Biochemist: Which surface does this 87-residue minibinder cover on its target, an N-acetyltransferase domain-containing protein?

The target: MPTVHIVVANNQHIEQLLPHVRQADIEEFESGWAMTPEQVLHYGIEKSSFCWAGIADGDVVAIFGVTPASILTGNGTPWLVASDRLQKYSRAFIRHSKPLLAGILETFPRLENYVDARNIAAKQWLHWMGFQLYDPVPAGPNGMLFHRFTMEKKSCADL

The starting binder: MSRELEEAMRIVERYLEIFREGDANLSAEELEEMSRAARIAARRLRRRRDPRARRYRRIARILLALGGDPELINAFVQTAEQNGLLD

In silico complex, binder last:
Amino acid sequence: MPTVHIVVANNQHIEQLLPHVRQADIEEFESGWAMTPEQVLHYGIEKSSFCWAGIADGDVVAIFGVTPASILTGNGTPWLVASDRLQKYSRAFIRHSKPLLAGILETFPRLENYVDARNIAAKQWLHWMGFQLYDPVPAGPNGMLFHRFTMEKKSCADL
Amino acid sequence: MSRELEEAMRIVERYLEIFREGDANLSAEELEEMSRAARIAARRLRRRRDPRARRYRRIARILLALGGDPELINAFVQTAEQNGLLD
């Protein structure tokens, strides 16, 4: 069984991930934001309230986090940069990530971002994590198709 | 009368101070104590219509959501407290 755990991300994790960033993510960052994976990762560590690295069998397979979109509304912008190796560990990584996502929703009750319509692996991942995906719309500097995706904290009447 | 409420709040705030200082490594037992205290404080304050209830309810829900993995809980709560996300 693969060993999977999640730790606070740092620059060494970025260095380990960069050579293995999956092609669909590279194309997504270019199409949507005109950014390289290196720019996305450094921006992510600098600006995120939470930033984590997923480690599988000693390898960094993902770096992910949440950037504040609005302090007044509590909206967060989730992001993830994945290794081409992540899919091998998908089941284990989902198991470790779902509790973390539930905790994130207590601090950011609404999560929202966009995913490239061509990025099948990321869309599948978002579906498995429980995000709602909407129909694609043109977005970014070149008008490529992106799906908005959201998750909101469910209302809970008790404690 | 509100002695139990004050004690529950003190327990939670003491643990949050440890998280604020950094390098927190609370045990599963300490995290469970914090969780119980947060639930007591949240419930009692809500019944009194006290606006502080929101803070303790959020803390209680985070501890419940993260489950029984102390390493993950410690890292999450420390980051959240240091970034002012538990107010």

Structural biologist: A largely hydrophobic patch where a target helix, bearing Leu100 and Gly103, lies beside a strand bearing Phe50 and Trp52. The binder covers it mainly with its third and fourth helices. Every structure and binding outcome here is computed, not measured.

Biochemist: The opening round swaps binder phenylalanine 19 to tryptophan. Is that variant a poorer binder than the starting design?

Structural biologist: Yes, it is predicted to be poorer. Neither ring, in the first helix, makes steady contact with the target. Elsewhere, binder Glu71 and Ala75 gain hydrogen bonds while binder Leu85 leaves target Phe108. The contacts don't clearly explain the drop.

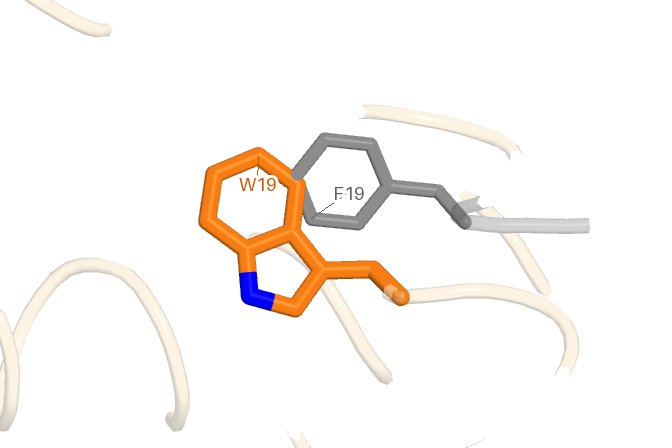
Phenylalanine 19 to tryptophan, with the old side chain gray and the new one orange; target residues, blue in these close-ups, are too distant to appear. Throughout, dashed lines are the polar contacts of just the one model drawn; the discussion ignores those that don't recur across predictions.

Biochemist: Would leucine 66 to glutamate tighten or loosen the grip?

Structural biologist: Loosen it greatly, the predictions say, leaving no reliable docking. Leu66, in the binder's third helix, rests against target Leu100. Glutamate would bring a charge to that greasy contact, which is probably costly.

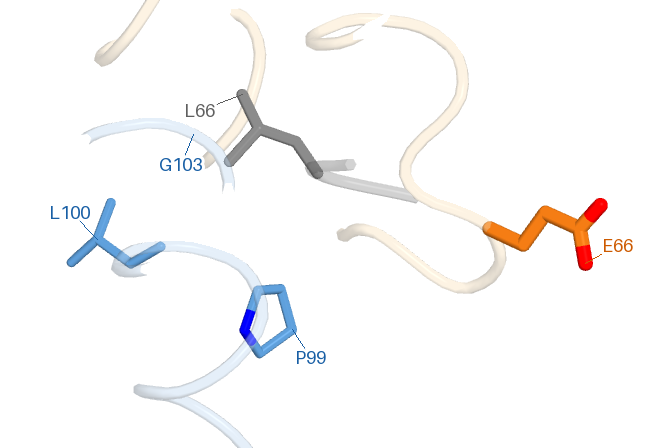
Leucine 66 to glutamate, overlaid on the earlier pose, with target Pro99, Leu100 and Gly103.

Biochemist: Say whether alanine 65 to leucine, with phenylalanine 76 to threonine, raises binding.

Structural biologist: It doesn't; predicted binding falls sharply, and the pose becomes uncertain. Binder Ala65 touches target Ala102. Phe76, in the binder's fourth helix, nestles among target Phe50, Trp52, Leu100, Gly103, Ile104 and Thr107. Leucine may crowd the first site and threonine underfill the second, but their effects can't be separated.

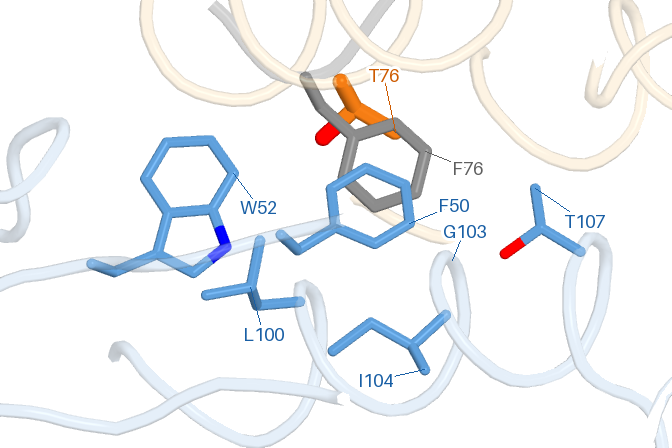
Phenylalanine 76 to threonine, overlaid on the earlier pose, with target Phe50, Trp52 and Leu100.

Biochemist: Rate alanine 65 to proline plus phenylalanine 76 to leucine: helps, hurts, or neutral?

Structural biologist: Hurts badly in the prediction, with no trustworthy placement. Proline tends to disrupt helices, and leucine, though hydrophobic, lacks the broad ring that meets the target's aromatics. Either could be responsible.

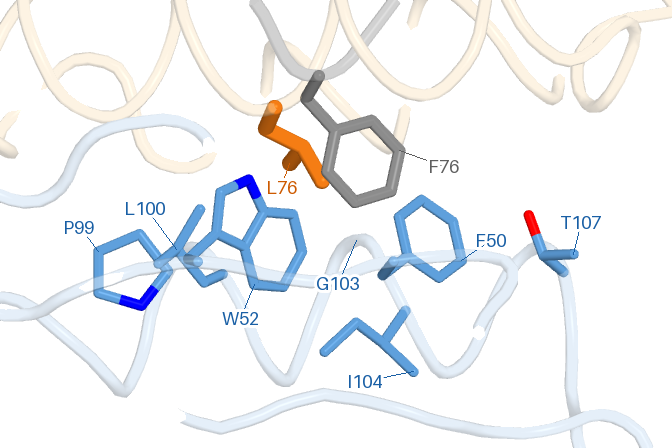
Phenylalanine 76 to leucine, with target Phe50, Trp52 and Leu100.

Biochemist: A basic question: what does arginine 43 to tyrosine do to affinity?

Structural biologist: Reduces it, as modelled. Arg43, in the binder's second helix, only grazes the target's last residue, Leu159, and tyrosine finds no lasting partner. So small a change in contact leaves the result unexplained.

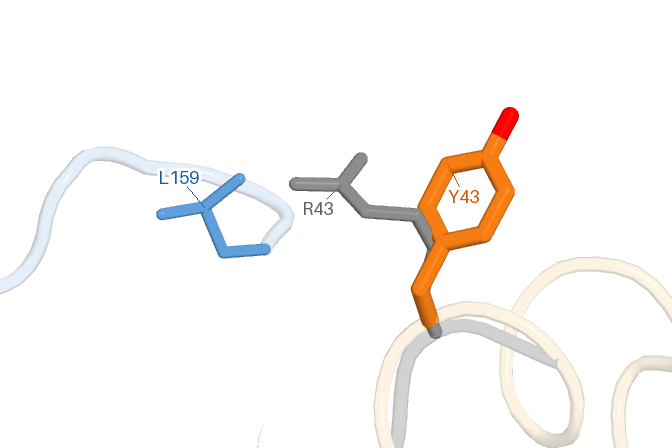
Arginine 43 to tyrosine, with target Leu159.

Biochemist: Take arginine 61 to glutamine with phenylalanine 76 to histidine. Is that a poorer binder than the incumbent, still our starting design?

Structural biologist: Yes, far poorer by prediction, and it has no dependable pose. Binder Arg61 lies against target Glu106, Cys156 and Leu159, near the similarly charged Lys153. Glutamine would remove that repulsion, but also any attraction to Glu106. Histidine offers the hydrophobic pocket a smaller, more polar ring. Neither swap can be singled out.

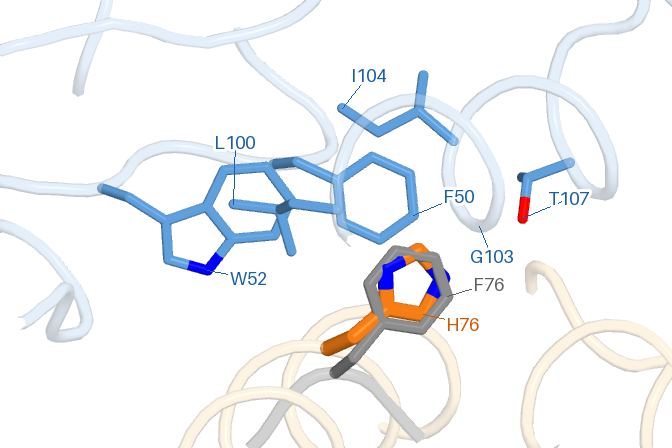
Phenylalanine 76 to histidine, with target Phe50, Trp52 and Ile104.

Biochemist: Would phenylalanine 76 to asparagine, alone, tighten or loosen the grip?

Structural biologist: It is expected to loosen it drastically, with no convincing complex. This round isolates the position. A small polar amide presumably cannot replace the ring's packing between the target's strand and helix.

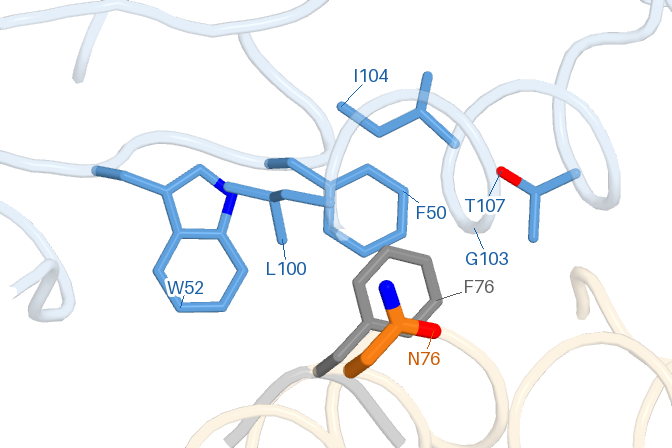
Phenylalanine 76 to asparagine, overlaid on the earlier pose, with target Phe50, Trp52 and Gly103.

Biochemist: Say whether valine 77 to phenylalanine, with leucine 85 to valine, raises binding.

Structural biologist: It does in the model, and this becomes the incumbent. Binder position 77, in the fourth helix, has no stable target contact before or after. In the binder's tail, Val85 keeps leucine's contacts with target Phe50 and Thr107, trading Phe108 for Ser49. Binder Glu71 now hydrogen-bonds to target His5 and binder Leu72 reaches target Pro99, while binder Arg58 loses its hydrogen bond to the backbone of target Glu106. The binder may settle differently, but neither swap earns the credit alone.

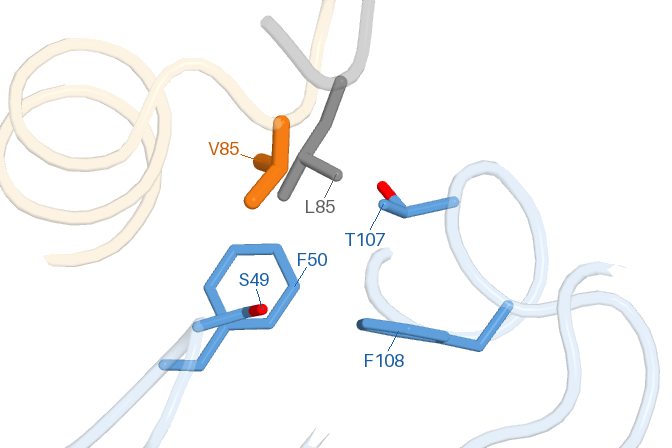
Leucine 85 to valine, with target Ser49, Phe50, Thr107 and Phe108.

Biochemist: Rate leucine 72 to valine: helps, hurts, or neutral?

Structural biologist: About neutral, as computed, so the incumbent stays. Leu72, in the binder's fourth helix, touches target Ile6, His96, Pro99 and Leu100; the shorter valine keeps only Leu100. Among other shifts, binder Leu66 gains target Gly103 and binder Ala75 gains target Ile6, which may compensate.

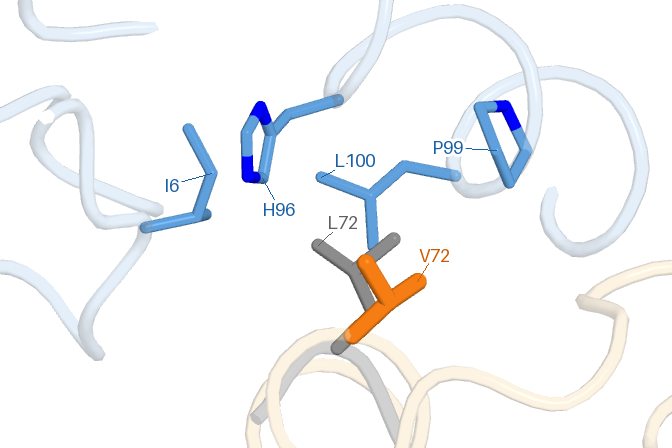
Leucine 72 to valine, with target Ile6, His96, Pro99 and Leu100.

Biochemist: What do glutamate 71 to histidine and alanine 80 to tyrosine together do to affinity?

Structural biologist: Reduce it steeply, according to the prediction. Both sit in the binder's fourth helix. Histidine loses glutamate's hydrogen bond and packing with target His5. Tyrosine still meets target Phe50, as alanine does, but adds bulk. The lost bond, crowding, or both could be to blame.

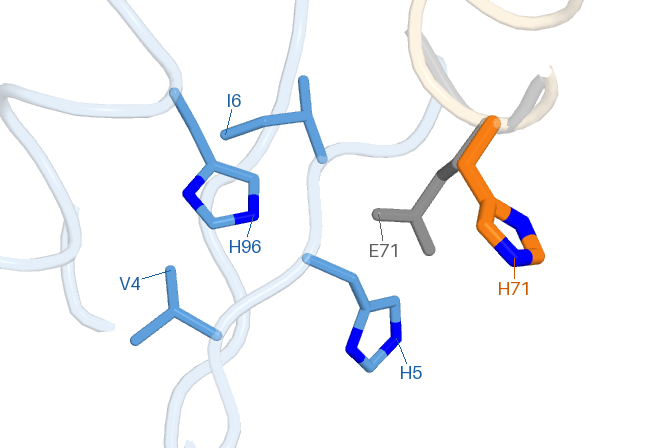
Glutamate 71 to histidine, with target Val4, His5, Ile6 and His96.

Biochemist: Is the arginine 46 to methionine variant a poorer binder than the incumbent?

Structural biologist: No, it is predicted to be roughly equivalent, and isn't kept. Arg46, in the binder's second helix, skims target Asp158 and Leu159; methionine holds neither. Binder Arg61 also loses its salt bridge to Asp158, suggesting that this end of the target contributes little.

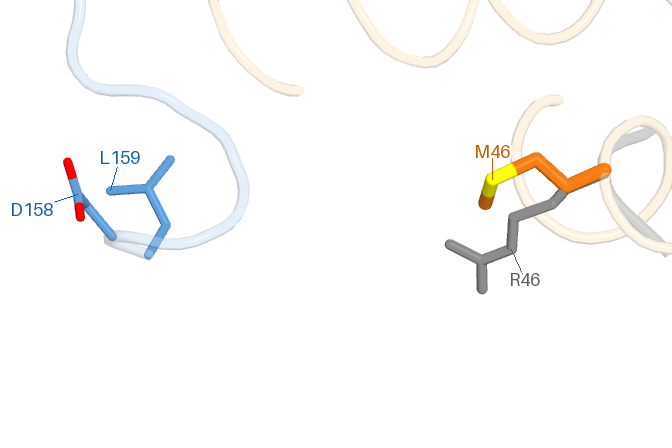
Arginine 46 to methionine, with target Asp158 and Leu159.

Biochemist: Would glutamate 71 to serine, with alanine 80 to arginine, tighten or loosen the grip?

Structural biologist: Loosen it, in the model. Serine gives up target His5 and just brushes Ile6. Arginine trades packing on target Phe50 for a hydrogen bond to the backbone of Ile45. Binder Asn83 also loses its hold on target Ser49, though new contacts form elsewhere. Both rounds at this pair lose the His5 bond and enlarge position 80, so the cause stays ambiguous.

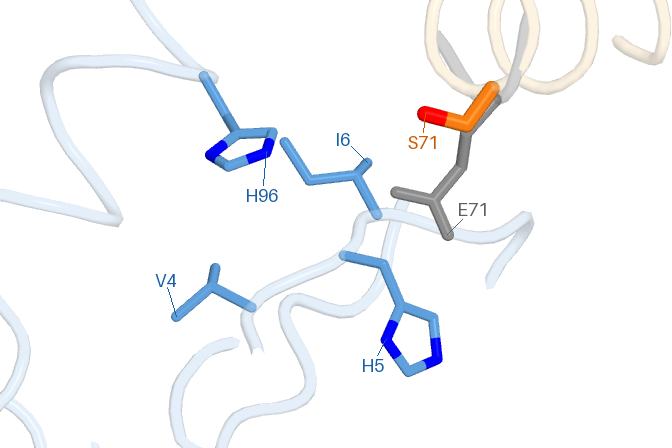
Glutamate 71 to serine, with target Val4, His5, Ile6 and His96.

Biochemist: Say whether phenylalanine 76 to glutamate raises binding.

Structural biologist: It doesn't; computed binding drops far, and no pose is credible. The incumbent's ring sits among target Phe50, Trp52, Leu100, Gly103 and Ile104. Glutamate would sacrifice that packing and probably bury an unpaired charge.

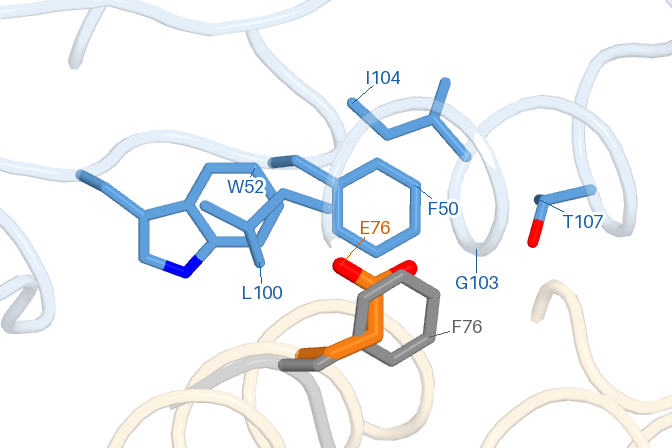
Phenylalanine 76 to glutamate, overlaid on the earlier pose, with target Phe50, Trp52 and Ile104.

Biochemist: Rate aspartate 69 to histidine plus phenylalanine 76 to alanine: helps, hurts, or neutral?

Structural biologist: Hurts severely, by prediction, leaving the docking unresolved. Asp69, in a binder loop, scarcely reaches target His96. Alanine would leave the pocket largely empty, the likelier cause given the other swaps at 76, although this round can't establish that.

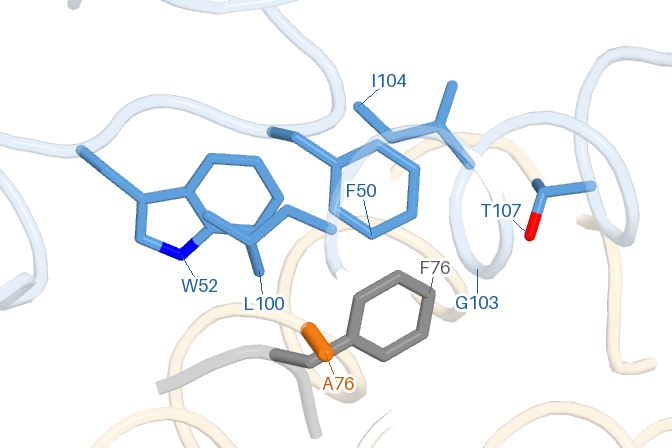
Phenylalanine 76 to alanine, overlaid on the earlier pose, with target Phe50, Trp52 and Leu100.

Biochemist: What does threonine 79 to asparagine do to affinity?

Structural biologist: Raises it, as predicted, making this the incumbent. Thr79, in the binder's fourth helix, lies against target Phe50 and Trp52 and hydrogen-bonds to the backbone of Ser49. Asparagine instead hydrogen-bonds to Trp52 and the backbone of Cys51, while packing against Val8 and Phe50. Its amide reaches farther and can both donate and accept hydrogen bonds, which plausibly suits this strand. Binder Glu71 and Arg58 also gain bonds to the backbone of target Ile6 and Glu106, respectively.

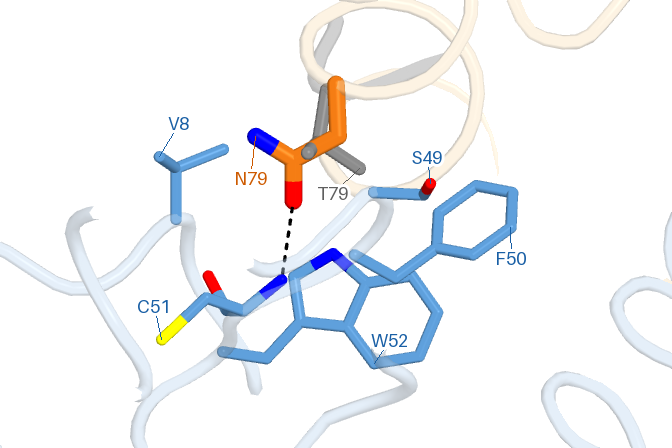
Threonine 79 to asparagine, with target Val8, Ser49, Phe50, Cys51 and Trp52.

Biochemist: Which design comes out best overall?

Structural biologist: That one, carrying valine 77 to phenylalanine, leucine 85 to valine and threonine 79 to asparagine. It is predicted to bind far better than the start, with a confidently modelled interface.

Its sequence: MSRELEEAMRIVERYLEIFREGDANLSAEELEEMSRAARIAARRLRRRRDPRARRYRRIARILLALGGDPELINAFFQNAEQNGVLD

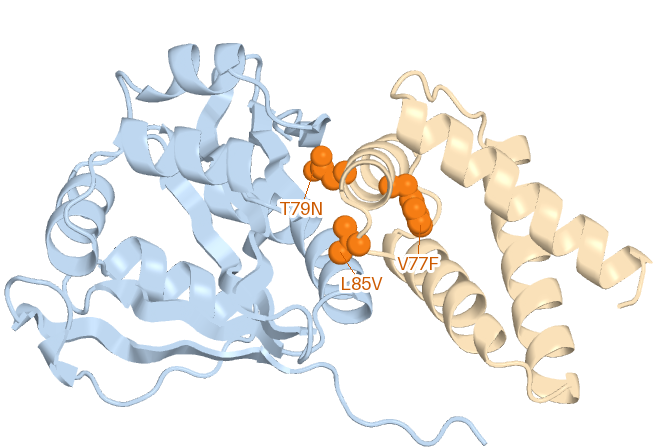
The final complex, with the target pale blue, the binder pale orange and the side chains that differ from the start as orange spheres.

Biochemist: So what does this target want from a binder?

Structural biologist: The predictions favor a hydrophobic center: phenylalanine at binder position 76, between target Phe50, Trp52 and the neighboring helix, and leucine at 66 against target Leu100. Position 72 accepts leucine or valine. Beside that center, they favor asparagine at 79, hydrogen-bonding to the target strand. Less certainly, because these were only changed in pairs, they favor glutamate at 71 facing target His5, alanine at 65 and 80, and phenylalanine at 77 together with valine at 85.

They argue against charge at 66 and against small polar or charged side chains at 76. They also disfavor tryptophan at 19 and tyrosine at 43, so positions with little target contact are not automatically free to change.